# Substitutions in a nanobody directed at a Marinilabiliaceae phosphatase domain

A phenylalanine in the C-terminal loop marked the site examined here, on a phosphotyrosine protein phosphatase I domain-containing protein from Marinilabiliaceae. All structures and outcomes below were computed, and none came from an experiment.

Target sequence: MKKILVFSNKNSARSQMLQGWLSYYLKDKAEVMSAGNHVEPINMLAQKAMMESVIDINKYTSKNISEYNHVFFDYLIIVDHTKTDDIILNHEPAEIISHPFENPGLAEGTDMEKLRSYREICNDIEDYAMEFAMKHFNLFQ

Starting nanobody: QLQLVESGGGLVQAGGSMRLSCAASRNIYNFIMGWHRQAPGKQRELVAKIARASPEYADSVKGRFTISRDNTKNTVYLQMNSLKVEDTAVYYCAAYDFREDAVYWGQGTQVTVSS

Modelled complex:
Amino acid sequence: MKKILVFSNKNSARSQMLQGWLSYYLKDKAEVMSAGNHVEPINMLAQKAMMESVIDINKYTSKNISEYNHVFFDYLIIVDHTKTDDIILNHEPAEIISHPFENPGLAEGTDMEKLRSYREICNDIEDYAMEFAMKHFNLFQ
Amino acid sequence: QLQLVESGGGLVQAGGSMRLSCAASRNIYNFIMGWHRQAPGKQRELVAKIARASPEYADSVKGRFTISRDNTKNTVYLQMNSLKVEDTAVYYCAAYDFREDAVYWGQGTQVTVSS
Repeated sequence: MKKILVFSNKNSARSQMLQGWLSYYLKDKAEVMSAGNHVEPINMLAQKAMMESVIDINKYTSKNISEYNHVFFDYLIIVDHTKTDDIILNHEPAEIISHPFENPGLAEGTDMEKLRSYREICNDIEDYAMEFAMKHFNLFQ
Repeated sequence: QLQLVESGGGLVQAGGSMRLSCAASRNIYNFIMGWHRQAPGKQRELVAKIARASPEYADSVKGRFTISRDNTKNTVYLQMNSLKVEDTAVYYCAAYDFREDAVYWGQGTQVTVSS
């Protein structure tokens, strides 16, 4: 079974959403985890945006990268602008992919205006997850 | 249940072009869509597939064939250019369901490339 680590510095929104979408599309074909360097609680608007697509990430947690020191990953996917050198793992991942998404947490305004930003990024992340699954798991032969 | 119906096949001269269409009976947004072909005496082979936007092609057709999808019309296309006699086959539209890990097939359309 392939192991995927999704990384963003806070592990609060973008990496949580991609963990959710990859788990949905890959099911038991991969184990998908996420982590960060300076973690913050899972963002409630990210949870709400995912739940609007019927993906429940309520039981997910934000985790520091050090919790995975002992793990070998087939894929490390970096979804913010963190440099690879700033992500320390004892075992080099087999493949490292940088695919930054815009930070929905930078949106200002009412709760509804902020949620719109989270919805847009959630949709972008879903599209990427489906593309990733097709390409890297060689689905549909 | 998803039903797929191909159209656009027929006879074409080598070097020519042809476009195949595949109409789906319902929304295809969450499927990987693709085209397969089966030449006489050969196994069915993948020609092209597309998830949301990025296609993948068999090596034998790269640069000559283009797959596209129009989710608003529940339709998938295969544009075939620079056709060769070796492209002669029955072409099948197919849809891959992530949740069921299963493929839905059309009934096929004949493409015949004459020299």

Residues are numbered sequentially along each chain, not by an antibody scheme. The phenylalanine, target F140, lay beside L139 and beyond a helix bearing M130, M134 and the acidic E126, D127 and E131. Target Y24, Y25, K27 and K29 formed another edge of the site. Each variant was built from and compared with the reference, the best design at that point, initially the starting nanobody.

(1) K49W in CDR2 with D101Q in CDR3 was predicted to be tolerated, without advantage, and the reference was retained. Tryptophan lost the lysine's hydrogen bonds to the target backbone at L139 and F140, but still touched M134 and also reached E131 and K135. Glutamine exchanged a salt bridge to target K29 for contact with K27. Gains and losses may have cancelled.

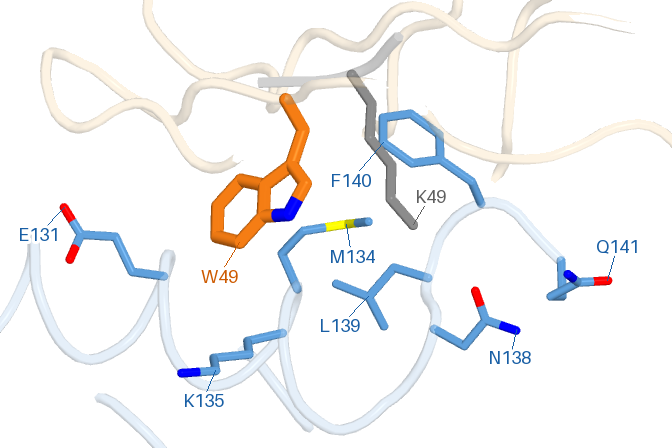
K49W near target E131, M134, K135 and F140, with the old side chain gray, the new one orange and target residues blue. Each close-up shows one of several predicted models, with close polar atoms joined by dashes; the text follows the consensus of the predictions, so the two can differ.

(2) R52G in CDR2 was predicted to strengthen binding and was carried forward. The arginine's salt bridges to target E126 and D127 disappeared, as did its hydrogen bond to Y25. However, binder Y29 now lay against target E126 and M130, and binder N30 took over the bond to target Y25. The arginine may have occupied space that CDR1 could use better.

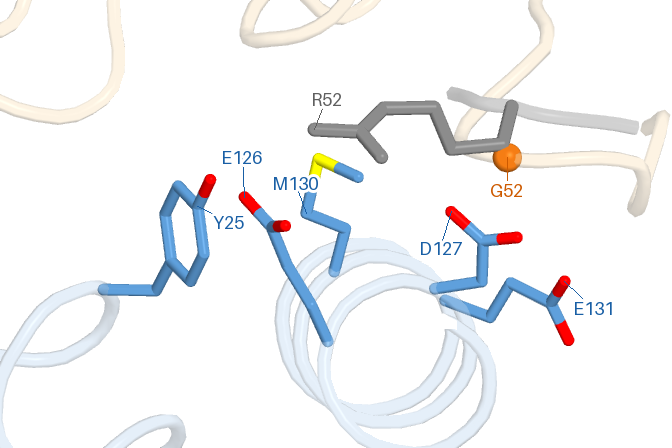
R52G with target Y25, E126, D127 and M130.

(3) With K49V, the modelled interface deteriorated sharply. Valine touched target F140 but lost M134 and the backbone hydrogen bonds, and the nanobody shifted, separating its Y29 from the target helix. Since tryptophan had been tolerated, reaching target M134 probably mattered more here than charge.

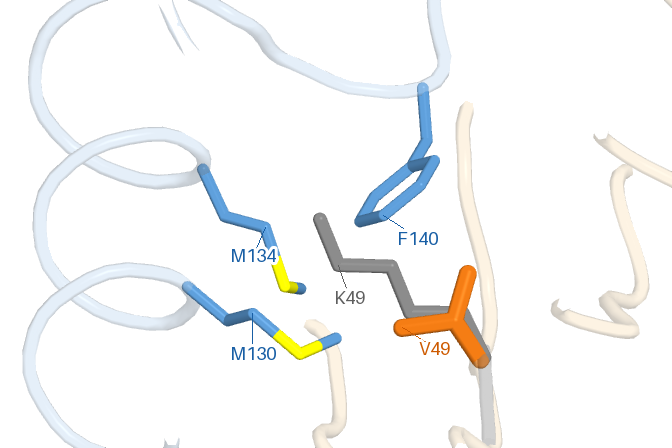
K49V near target M130, M134 and F140, with the old binder laid onto the new pose.

(4) N30I in CDR1 with R99F in CDR3 was predicted to be severely damaging. No reliable binding orientation emerged. In the reference, the asparagine had hydrogen-bonded to target Y25 and the arginine to the backbone of Y24. Neither hydrophobic side chain could supply such a bond, although their separate costs remained unknown.

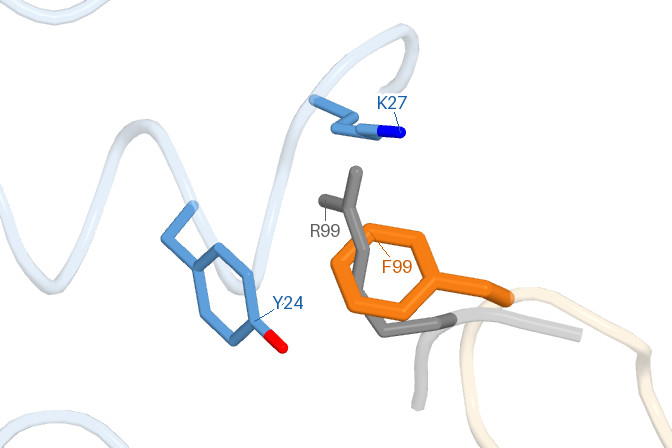
R99F beside target Y24 and K27.

(5) A94M, at the base of CDR3, was predicted to weaken binding greatly, leaving the nanobody's placement uncertain. Alanine had sat directly against target F140, so methionine probably crowded the space needed by that ring.

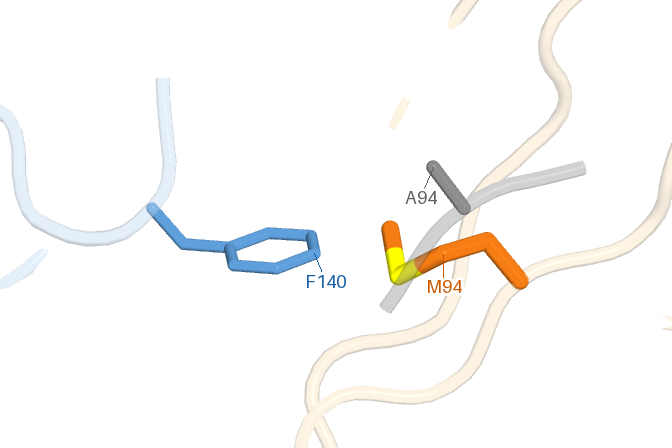
A94M beside target F140.

(6) The modelled interface deteriorated with A51G in CDR2. The alanine had rested on target M130 and M134, whereas glycine only grazed them, and binder Y29 also lost target M130. A single methyl group appeared to provide useful hydrophobic packing.

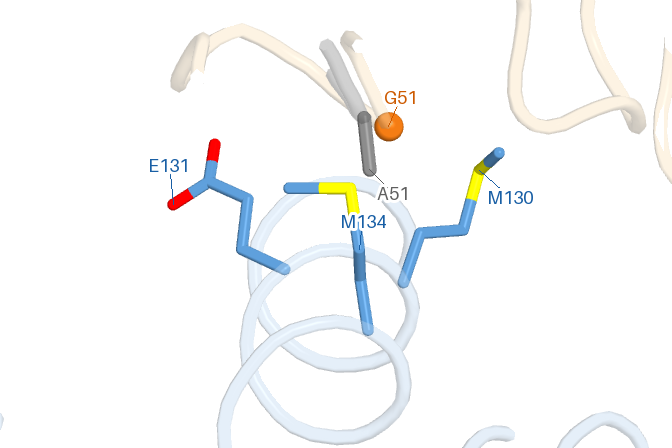
A51G with target M130, E131 and M134.

(7) Combining I32L in CDR1 with Y96F in CDR3 was predicted to be highly damaging, and no dependable complex was obtained. Both original residues had contacted target L139 and F140, with isoleucine also touching M134. Altered branching or loss of the hydroxyl may have mattered, but the contacts did not explain so large an effect.

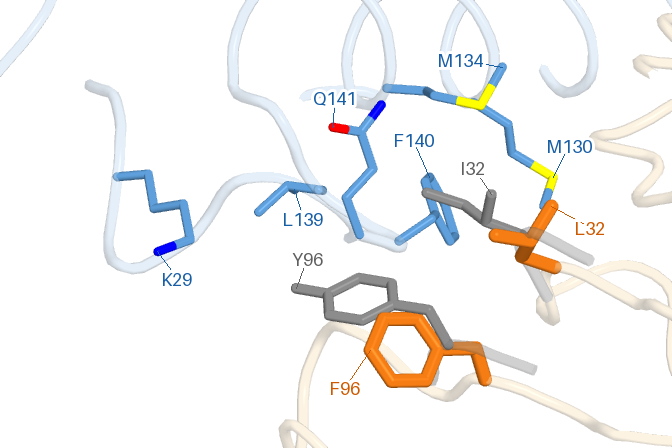
I32L and Y96F near target M134, L139 and F140.

(8) K49G with Y96K was predicted to weaken binding substantially. Glycine scarcely reached target M134 and lost the bonds to the terminal loop, while the new lysine kept target F140 but not L139. The nanobody moved, and its Y29 left the helix. Both substitutions plausibly thinned the packing around the target's C terminus.

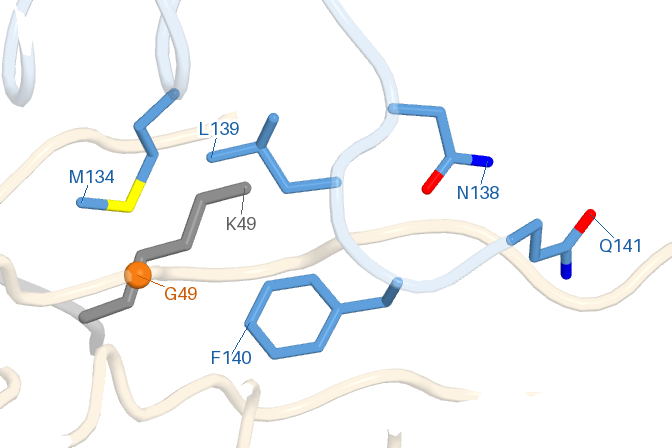
K49G with target M134, L139 and F140.

(9) E56R in CDR2 caused a steep deterioration of the modelled interface, with no trustworthy placement. Glutamate had lain against target M134. Arginine may have been too bulky or been repelled by neighbouring target K135, though the contacts established neither explanation.

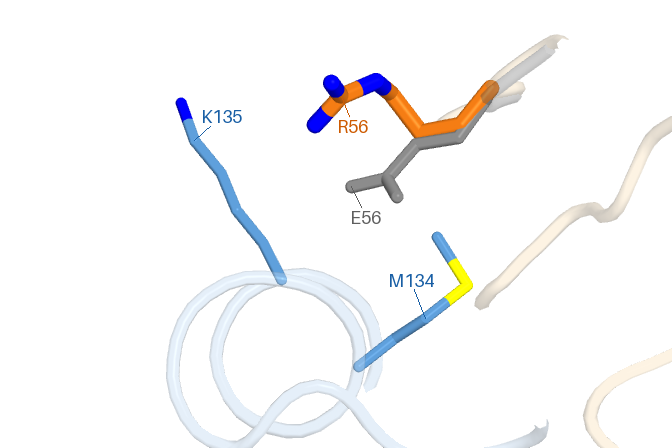
E56R near target M134 and K135, with the variant laid onto the earlier design's pose.

(10) I32L with A51G was predicted to be damaging. Leucine preserved the contacts with target M134, L139 and F140, but glycine again only brushed the methionines, and binder Y29 lost target E126, D127 and M130. The outcome resembled that of A51G alone, suggesting that leucine did not compensate.

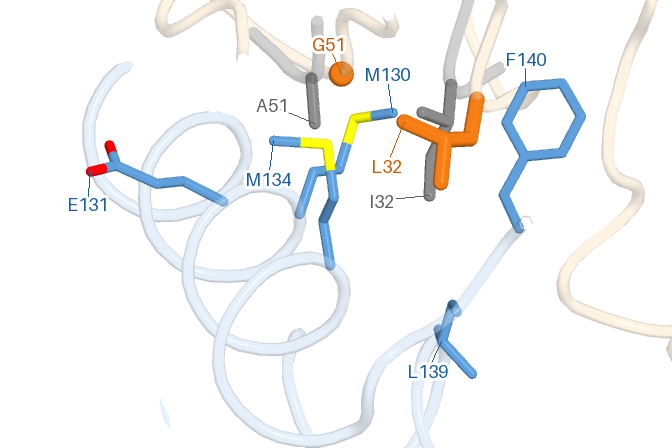
I32L and A51G with target M130, M134, L139 and F140.

(11) The modelled interface improved with Y29R and I32L, both in CDR1, and this variant became the reference. Tyrosine had lain along the target helix and hydrogen-bonded to D127. Arginine instead formed salt bridges with target E126 and D127 and bonded to the backbone of N123, while leucine kept the isoleucine's partners. Charge complementarity offered a plausible explanation, although neither substitution was tested alone.

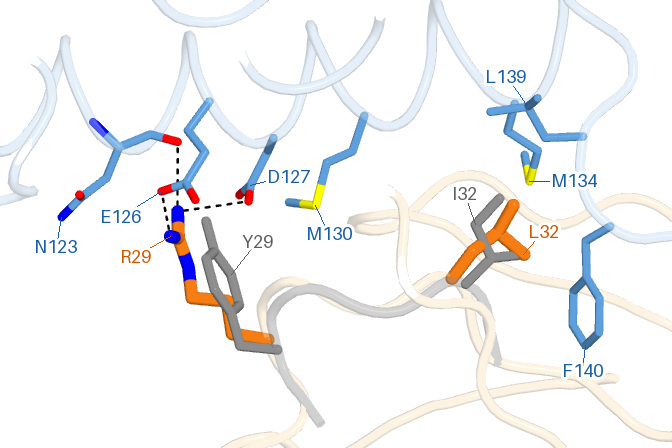
Y29R and I32L with target N123, E126, D127, M134 and F140.

(12) R29T with G52K was predicted to weaken binding markedly. Threonine lost the arginine's polar contacts and only skimmed target M130. Lysine formed a salt bridge to target E126, but binder D101 lost its bridge to target K27. A positive charge at binder position 52 apparently could not replace one at position 29.

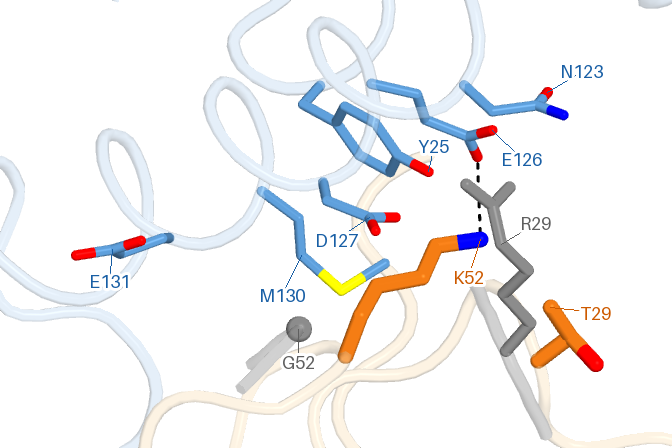
R29T and G52K near target N123, E126, D127 and M130.

(13) R29Y with R99M was predicted to be very damaging. The arginines had engaged separate parts of the target, one at E126 and D127 and the other at Y24 and K27, and neither replacement held a consistent contact. Because tyrosine had served in earlier references, its detachment here hinted at a wider disturbance when both arginines were removed.

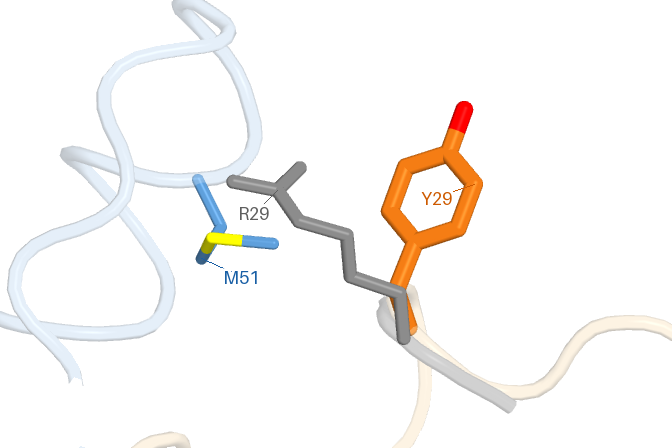
R29Y with target M51, the old binder laid onto the new pose.

(14) With A95Y and R99W in CDR3, the modelled interface deteriorated severely, and no credible arrangement remained. Alanine had made only marginal contact with target F140, so tyrosine may have disturbed the loop's base, while tryptophan may have failed to reproduce the arginine's bond to target Y24. Their effects could not be separated.

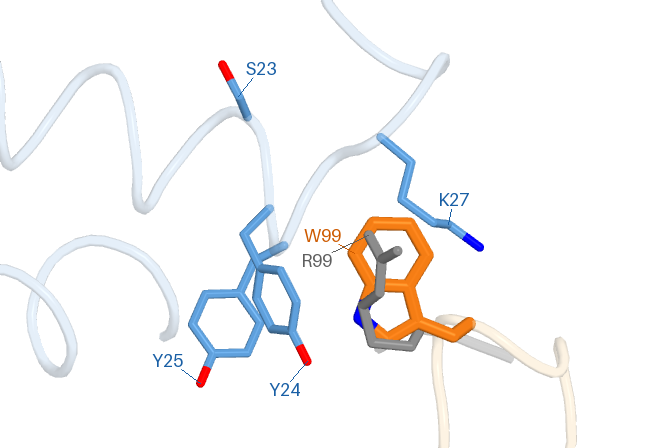
R99W near target Y24, Y25 and K27, with the variant laid onto the earlier design's pose.

(15) M33F in CDR1 with A51T in CDR2 was predicted to weaken binding drastically, and the nanobody could not be positioned reliably. The methionine had hardly met target F140, whereas the alanine had fitted against M130 and M134. Added bulk within the nanobody or against the helix may have been responsible.

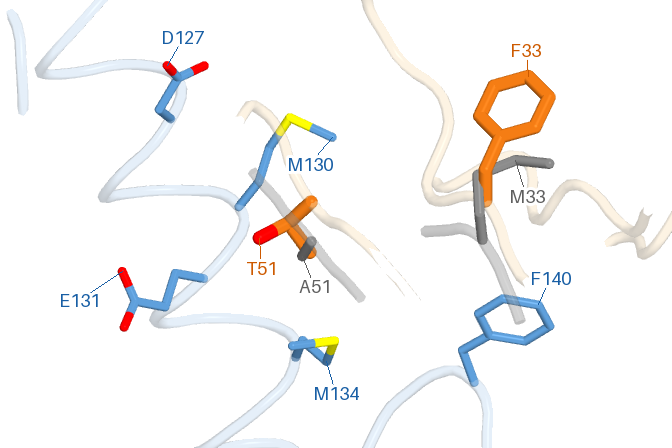
M33F and A51T with target M130, M134 and F140.

(16) L32I in CDR1 with A53K in CDR2 was predicted to be advantageous, and both were kept. The restored isoleucine contacted the same target residues as leucine. Lysine retained the alanine's backbone hydrogen bond to target E131 and added a salt bridge to D127. Further pairing with the acidic patch may have helped, though its contribution was not isolated.

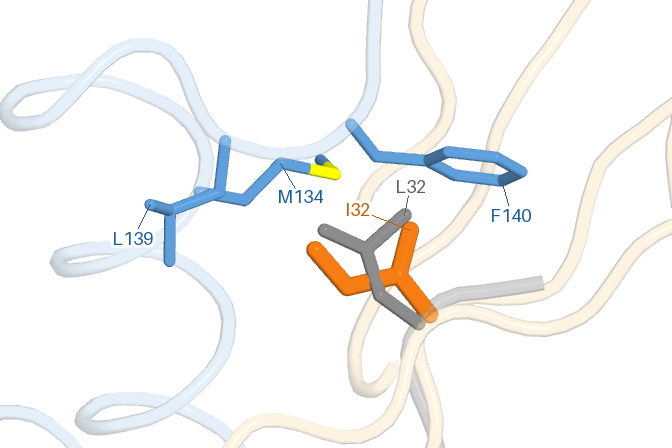
L32I against target M134, L139 and F140.

(17) R29L with E56Q was predicted to be strongly damaging and yielded no convincing complex. Leucine could not form the arginine's salt bridges to target E126 and D127, and glutamine removed a charge beside target M134. Either loss could have contributed.

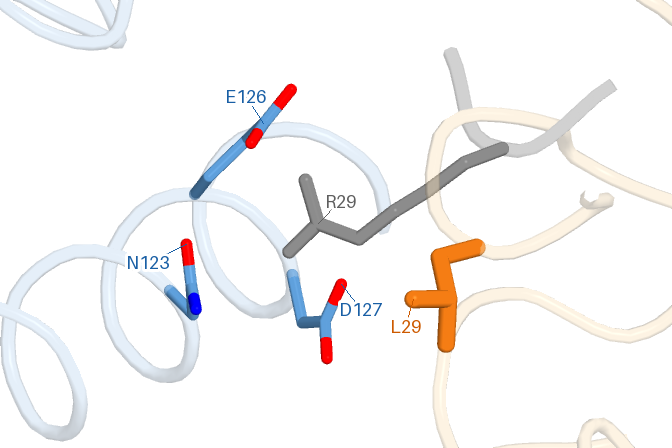
R29L with target N123, E126 and D127.

Variant 16 was the best design overall. It differed from the start by Y29R, R52G and A53K, was predicted to bind far better, and had a confidently modelled interface.

Final nanobody: QLQLVESGGGLVQAGGSMRLSCAASRNIRNFIMGWHRQAPGKQRELVAKIAGKSPEYADSVKGRFTISRDNTKNTVYLQMNSLKVEDTAVYYCAAYDFREDAVYWGQGTQVTVSS

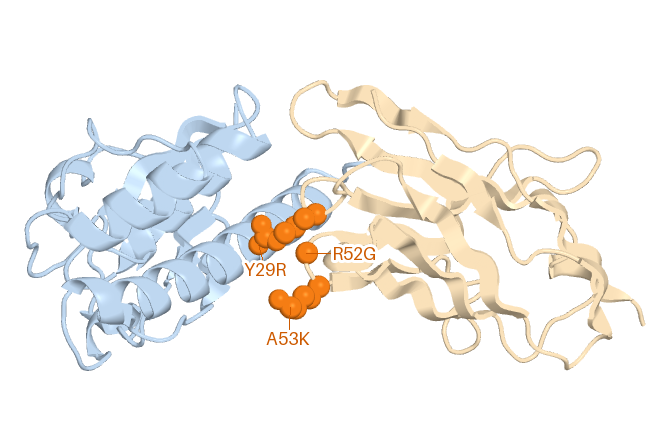
The final complex, with the target pale blue, the binder pale orange and side chains that differ from the start as orange spheres.

The predictions favored a close-fitting core around target M130, M134, L139 and F140. On the binder, this meant isoleucine or leucine at 32, tyrosine at 96, alanines at 51 and 94, and a side chain at 49 long enough to reach target M134. Around that core they favored complementary charges: binder R29 and K53 facing the target's acidic patch at E126 and D127, with glycine at binder position 52 apparently leaving room. At the other edge, binder F98, R99 and D101 engaged target Y24, Y25, K27 and K29.

The predictions disfavored shortening binder residues 49 or 51, enlarging residue 94 and reversing the charge at 56. Every variant that replaced binder R29, Y96 or R99 also fared much worse, although each carried a second substitution, so the case for keeping those residues was less direct.